Designing a nanobody against a bacterial mRNA interferase

The site on this bacterial mRNA interferase posed a problem of mixed chemistry. Charged side chains and exposed backbone lay beside hydrophobic patches, so a binder had to cover nonpolar surface while replacing the hydrogen bonds that polar groups had made with water. The structures and binding effects described here, however plausible, were computed and not measured.

Target sequence: MLRGQIWLYRADPTVGDEIGKTRPCVIVSNDEIGVLRLKVVVPITGWSDVFAKIPWMVRIEPTSENGLSKLSVADGFQVRSVSEQRLIKQVGTVSEETIQELGLALAVVLNI

Starting nanobody: QVQLVESGGGLVQAGGSLRLSCAASGFTAFYARYHWYRQAPGKEREWVAAIYSITGRTHYADSVKGRFTISRDNAKNTVYLQMNSLKPEDTAVYYCNVLLIRSGGRIEDYWGQGTQVTVSS

Co-folded model of the target and the binder:
């Protein structure tokens, strides 16, 4: 599990009416951090043109390398730490350009 | 003062081509996302294309993909939209937009005044 990989991750059911879902995500955590079995990930969802001007959203078009099946967006505002046990399988890897743009999106989210 | 000035609009027959230009001035940005938007009479402004300044990645709305090409000349700080195979539904005012992302994540958003594109059938 390495930075820049896209994995399917299982969001467990939570309290109330929330339904557990399996969704793609990009691993963004530093590979040199390895004390706990955690990864920091950015969830991926379907693209909408209204996202074009949202600075923390990064468009990802499907390629053979990234393994996505549709036009997608990585939502930096949904960044989260997850157990490695939630990561089901690798779907692919994003480009170096995409991971650089995700870094910029996270800088906006974290005000750094 | 940040300025964006569009040019290259005009009247063209369906199937024709136009090249729009957006001359940008008054800033040095670490990171910029340049967009083209368009607005037809009585409609909301819609996104057309984007180019990210750092990576050079380009993106297109489904309605224009394969017909339009966004590009940038770094030396002139100018963004272009090459529009091919034009259709009457491409008739709109076309706007240049820049989203500046500064160090520390600060966001600035600037618009040009627009250039008219009219596609006759």
């Amino acid at each position: 599990m390495l930075r820049g990989q896209i994995w399917l991750y299982r969001a467990d059911p939570t309290v109330g009416d929330e339904i557990g879902k399996t969704r793609p995500c990009v691993i963004v955590s530093n590979d040199e951090i390895g004390v706990l079995r955690l990864k920091v990930v950015v969830p991926i969802t379907g693209w909408s043109d209204v996202f074009a001007k949202i600075p923390w959203m990064v468009r990802i078009e499907p390629t053979s390398e990234n393994g996505l099946s549709k036009l997608s967006v990585a939502d930096g505002f949904q960044v989260r730490s997850v157990s490695e046990q939630r990561l089901i399988k690798q779907v692919g890897t994003v480009s170096e350009e995409t991971i650089q743009e995700l870094g910029l999106a996270l800088a906006v989210v974290l005000n750094i | 003062q940040v300025q964006l000035v569009e040019s290259g609009g005009g009247l063209v027959q369906a199937g024709g081509s136009l090249r729009l230009s957006c001359a940008a001035s008054g800033f040095t940005a670490f990171y910029a996302r340049y967009h083209w938007y368009r607005q037809a009479p009585g409609k909301e402004r819609e996104w057309v294309a984007a180019i990210y300044s750092i990576t050079g990645r380009t993106h297109y709305a489904d309605s224009v993909k394969g017909r339009f090409t966004i590009s940038r000349d770094n030396a002139k700080n100018t963004v272009y939209l090459q529009m091919n195979s034009l259709k009457p539904e491409d008739t709109a005012v076309y706007y240049c937009n820049v989203l500046l992302i500064r160090s520390g994540g600060r966001i600035e958003d600037y618009w040009g005044q627009g250039t008219q594109v009219t596609v006759s059938s």

Numbering runs sequentially along each chain, not by an antibody scheme. All mutations were in the binder, and each round was built on and compared with the baseline, the best design so far.

Round 1 introduced Y52N+I54F+G105L+I107V, which greatly worsened predicted binding. Binder Y52 in CDR2 had rested against target E101, and binder I107 in CDR3 against target P55 and V108; the other positions had made only glancing contact. No reliable complex emerged, so no single mutation could be blamed.

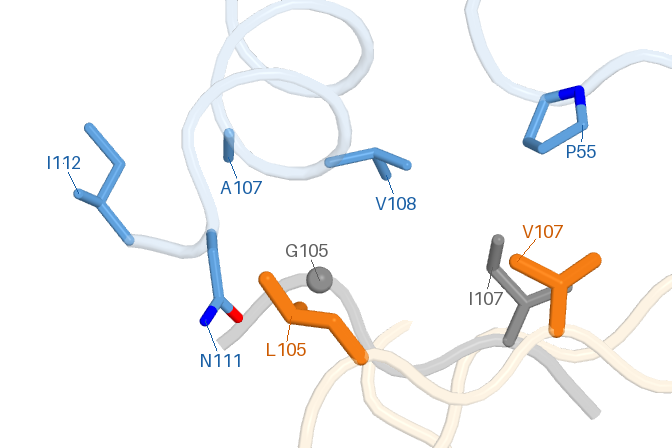
G105L and I107V near target P55, V108 and I112, with old side chains gray, new ones orange and target residues blue. The close-ups each come from a single predicted structure, whose polar contacts are dashed; the text counts only contacts that most of the models share.

For the binder carrying R33K+Y52A in round 2, predicted association was strongly disfavored. Binder R33 in CDR1 had hydrogen-bonded to the backbone of target I54 and M57. Shortening it while removing the neighboring tyrosine ring left no credible binding arrangement.

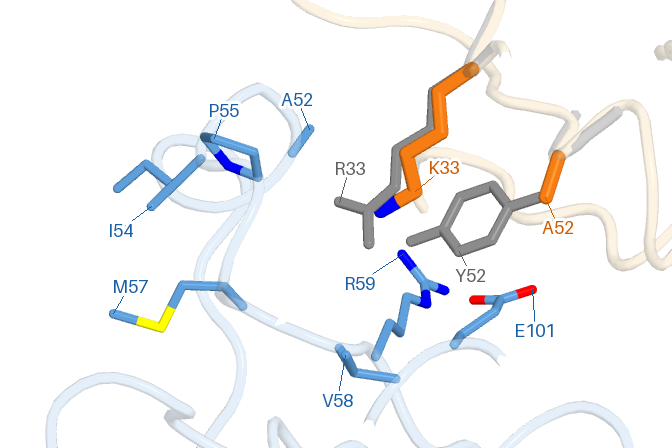
R33K and Y52A near target I54, M57 and E101.

Round 3 modelled Y52A alone, seemingly a weaker binder. Alanine only grazed target E101, binder R33 shifted its contacts, and binder H59 lost its hydrogen bond to target E61. Position 52 probably needed enough reach to engage E101.

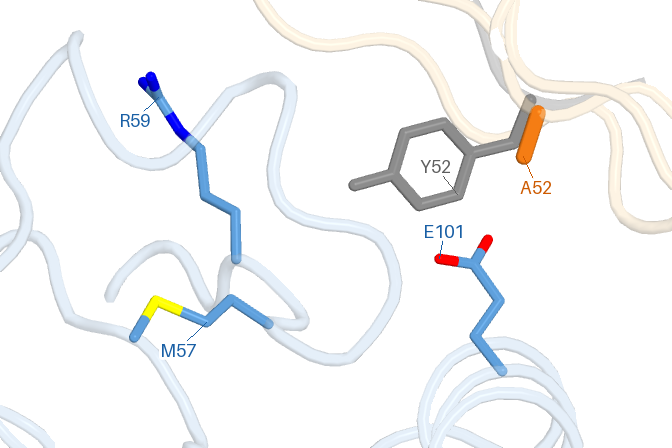
Y52A near target M57, R59 and E101.

With D109S in round 4, predicted association deteriorated sharply. Binder D109 in CDR3 had formed a salt bridge with target K53, and serine gave no dependable pose. Several binder side chains surrounded that lysine, and such partial burial probably called for a countercharge.

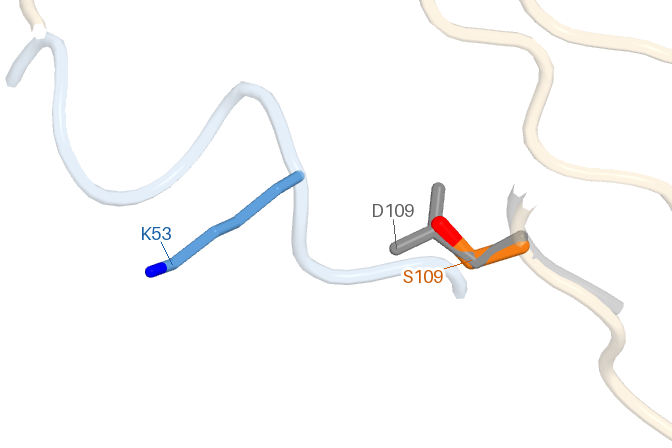
D109S beside target K53.

Following R57K in round 5, the binder was expected to bind less tightly. In CDR2, binder R57 had formed a salt bridge with target E101 and a hydrogen bond to the backbone of target R59. Lysine merely brushed target E97 and T98. It kept the charge, but apparently could not span partners as arginine's broad guanidinium group had.

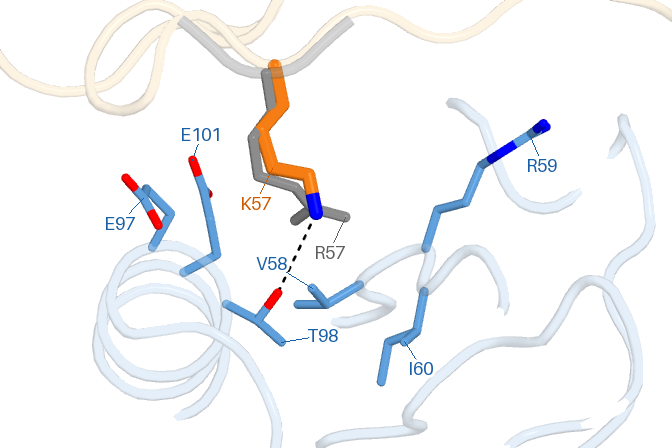
R57K near target R59, E97, T98 and E101.

In round 6, the L99I+G104L+G105T+D109L variant was a far worse predicted binder. Binder L99 had lain against target K53 and P55, while both glycines had skimmed the target's C-terminal end. No convincing complex formed. Losing the aspartate was a plausible cause, given round 4, but was not isolated here.

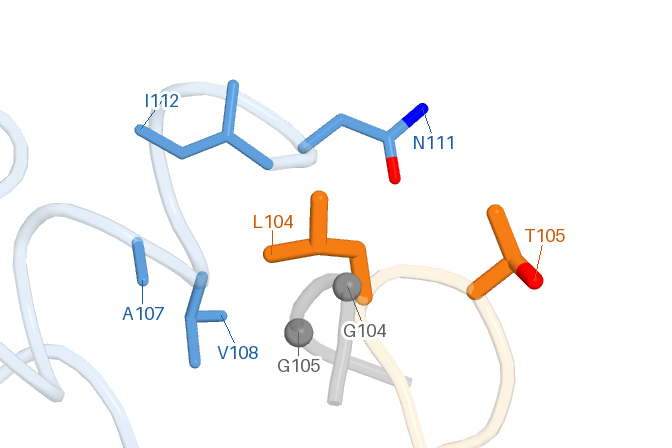
G104L and G105T, laid onto the baseline pose, near target V108, N111 and I112.

Round 7 tested R33F, which severely worsened computed binding and left the docking uncertain. Phenylalanine is bulky but cannot donate hydrogen bonds, so it presumably could not satisfy the target backbone that arginine had held.

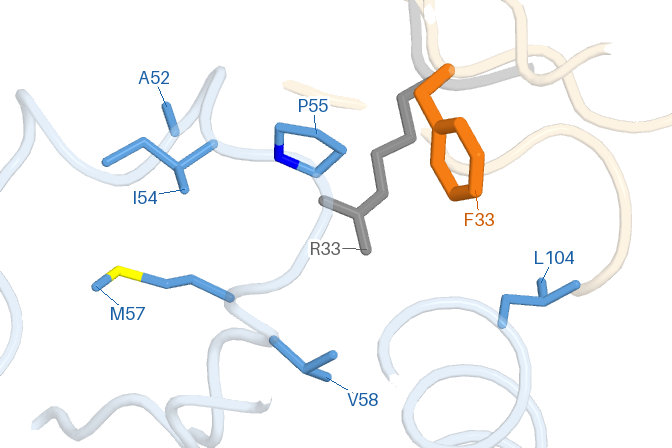
R33F, laid onto the baseline pose, near target I54, P55 and M57.

For H59W in round 8, predicted association was less favorable than for the baseline. Tryptophan in CDR2 still leaned on target R59 but lacked histidine's hydrogen bond to target E61. Binder R33 and R57 also lost some packing, suggesting that the larger ring disturbed the surrounding fit.

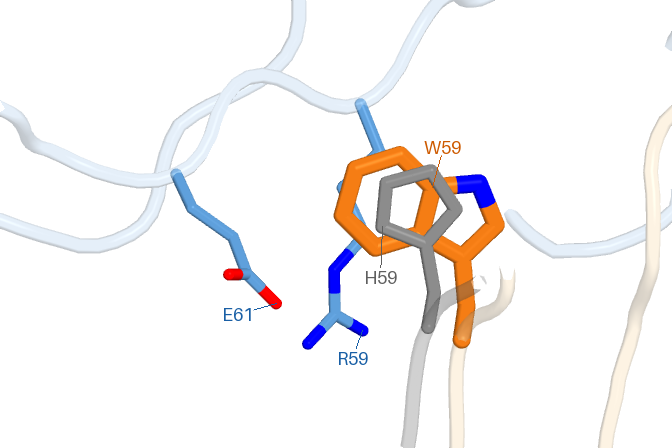
H59W beside target R59 and E61.

Round 9 modelled R33K alone, apparently a weaker binder. Lysine hydrogen-bonded to the backbone of target A52 but gave up target I54, P55 and M57, and new CDR3 contacts did not compensate. Arginine's spread of donors seemed to matter beyond its charge. R33K and Y52A each cost less alone than together in round 2.

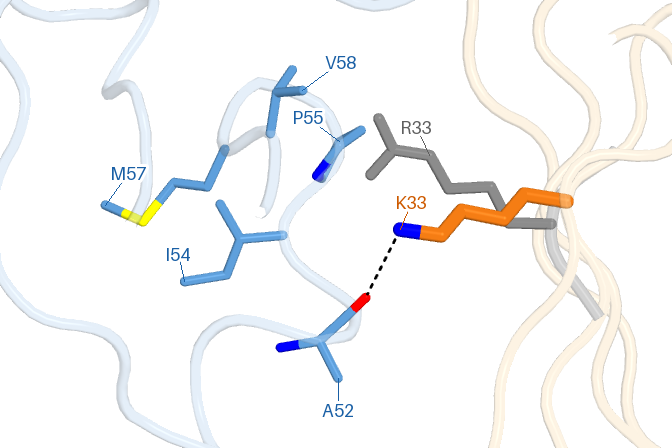
R33K near target A52, I54, P55 and M57.

With Y31F+H35L+R57H+T58N in round 10, modelled association fell steeply, and no trustworthy pose remained. Binder Y31 had covered target L104, binder H35 had hydrogen-bonded to the backbone of target A52, and binder T58 had scarcely met the target. Losing the polar contacts of binder H35 and R57 offered a likely, though unseparated, explanation.

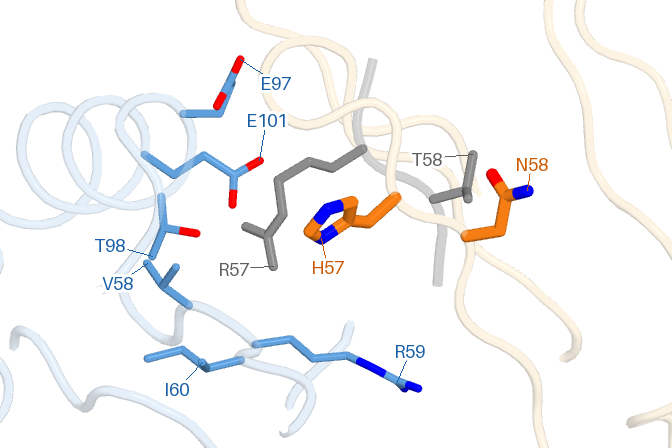
R57H and T58N near target R59, E97 and E101.

Following I107F in round 11, the binder was predicted to bind more tightly, and this became the baseline. Phenylalanine kept isoleucine's contacts with target P55 and V108 and also reached target W56. Binder G104 and G105 gained backbone hydrogen bonds to target I112. Wider nonpolar coverage and a better-seated CDR3 may both have contributed.

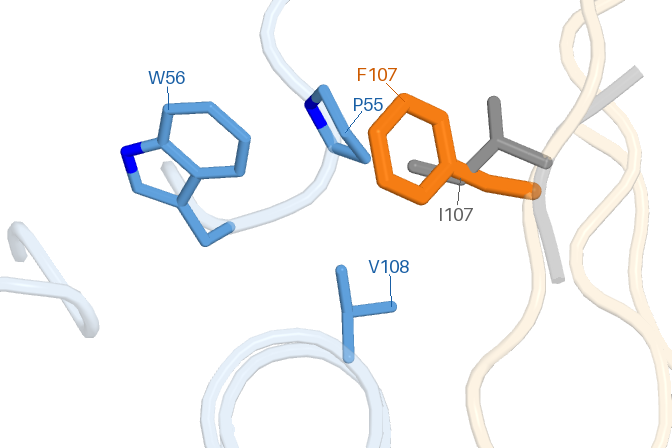
I107F against target P55, W56 and V108.

In round 12, F30L+R57K+N97S+G105T made a much poorer predicted binder. Binder position 30 lost its packing on target L104, and lysine 57 traded arginine's network for a hydrogen bond to target T98. Binder S97 hydrogen-bonded to target K53, while binder T105 touched target V108 and N111 but lost the backbone bond to I112. Only R57K had been tested alone, also unfavorably.

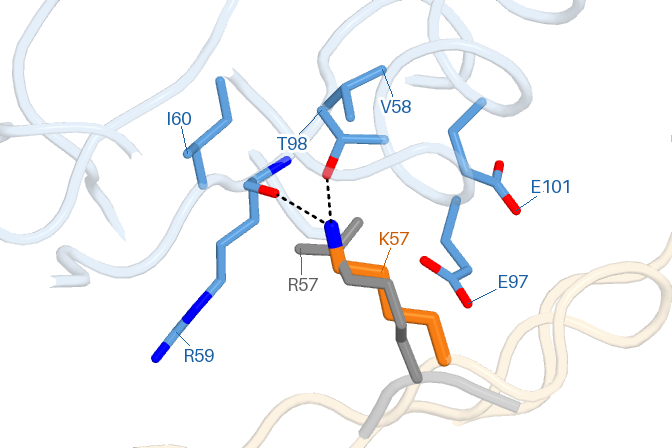
R57K near target R59, T98 and E101.

Round 13 brought R33F+Y52T, which badly worsened predicted binding and yielded no settled complex. The loss echoed round 7, where removing arginine's backbone hydrogen bonds had likewise cost the pose. The effect of threonine beside target E101 could not be judged separately.

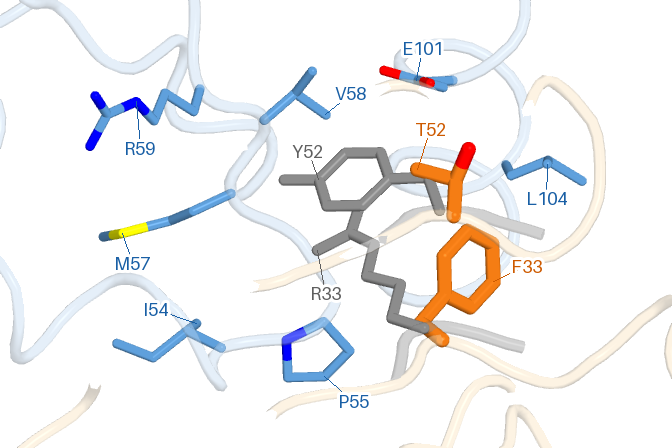
R33F and Y52T, laid onto the baseline pose, near target I54, M57 and E101.

For Y52N+I54L in round 14, predicted association was favored, and the pair was carried forward. Binder N52 kept contact with target E101 and added a hydrogen bond, a natural pairing of amide and carboxylate. Binder L54 settled against target Q100, which isoleucine had only grazed, although binder H59 lost some contacts. Either mutation could have driven the gain. Y52N had also appeared in round 1, a reminder that a combination says little about each member.

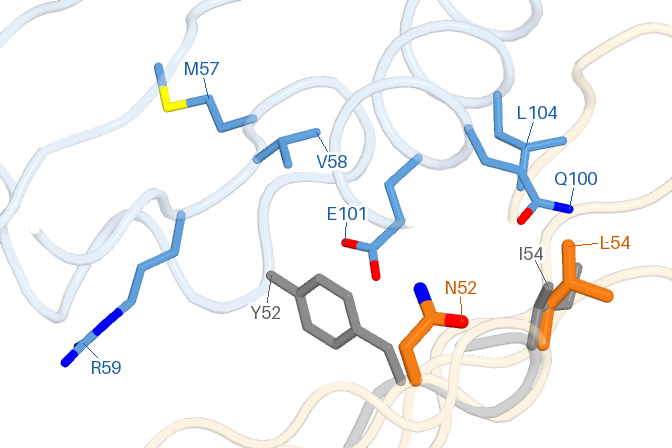
Y52N and I54L near target Q100, E101 and L104.

Round 15 modelled F30R+S103R+G104L+F107V, seemingly a stronger binder, and it became the baseline. Binder L104 packed against target I112 in place of glycine's backbone bond. Binder V107 kept target P55 and V108 but relinquished W56. Neither new arginine made steady contact, and the packing of binder F30 on target L104 was gone. The new leucine contact may have helped, but the contacts did not fully explain the gain.

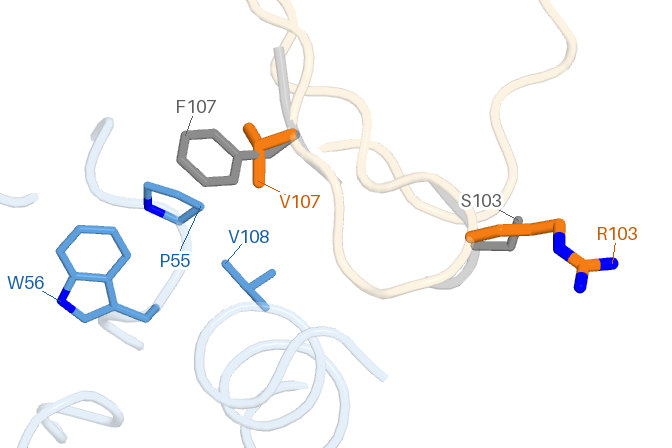
F107V and S103R, shown with target P55, W56 and V108.

With L54A+I101L+L104M+V107A in round 16, predicted association deteriorated greatly. Binder A54 made only glancing contacts, and binder L101 kept target V108 but lost target L104. Binder M104 left target I112, and binder A107 no longer reached target V108. Together these changes thinned the hydrophobic packing along CDR3, the probable cause.

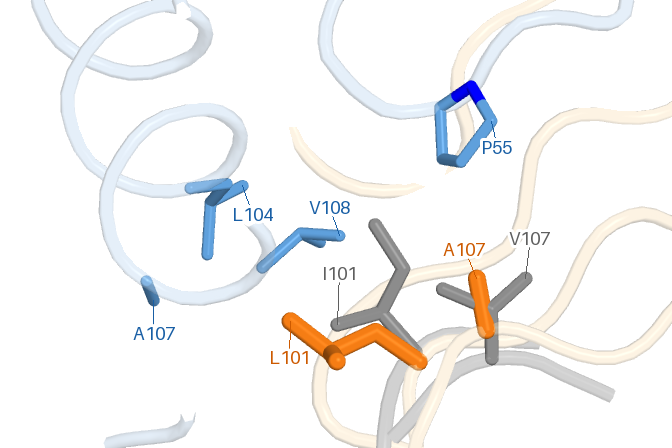
I101L and V107A near target P55, L104 and V108.

Following G105L+D109Q in round 17, the binder was expected to bind far less tightly, with no well-defined pose. Binder G105 had made a backbone hydrogen bond to target I112, and glutamine could not replace the charge of binder D109 beside target K53. Every variant lacking that aspartate had fared very poorly, although the leucine might also have crowded the loop.

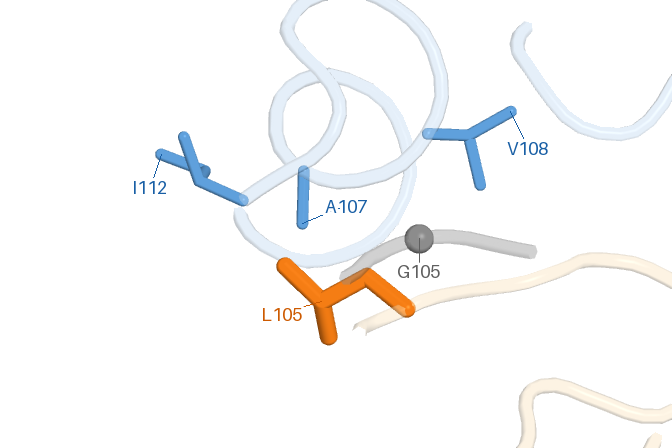
G105L, laid onto the baseline pose, near target A107, V108 and I112.

The best design was the round 15 variant, carrying F30R+Y52N+I54L+S103R+G104L+I107V relative to the start. Its predicted binding was far better than that of the starting nanobody, and its interface was modelled with confidence.

Final sequence: QVQLVESGGGLVQAGGSLRLSCAASGFTARYARYHWYRQAPGKEREWVAAINSLTGRTHYADSVKGRFTISRDNAKNTVYLQMNSLKPEDTAVYYCNVLLIRRLGRVEDYWGQGTQVTVSS

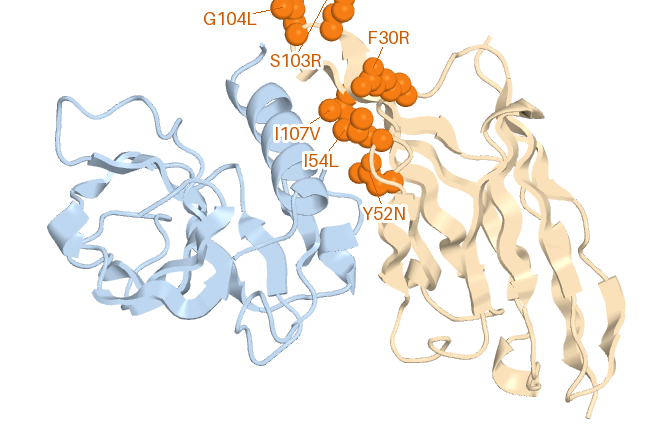
The final complex, with the target pale blue, the binder pale orange and side chains that differ from the start as orange spheres.

The predictions favored a binder with precise polar partners. Single mutations supported arginine at binder 33 for the target backbone from A52 to M57, arginine at 57 for target E101 and the R59 backbone, histidine at 59 for target E61, and aspartate at 109 for target K53. Binder 52 needed to reach target E101, and asparagine served well alongside leucine at 54.

The hydrophobic patch of target P55, L104, V108 and I112 was best met by nonpolar side chains: isoleucine at binder 101, leucine at 104, and valine or phenylalanine at 107, depending on context. Glycine at 105 was worth keeping, though it was never changed alone. The predictions argued against substituting lysine for the key arginines, neutralizing position 109, placing bulky aromatics at 33 or 59, and trimming side chains until they no longer reached the target.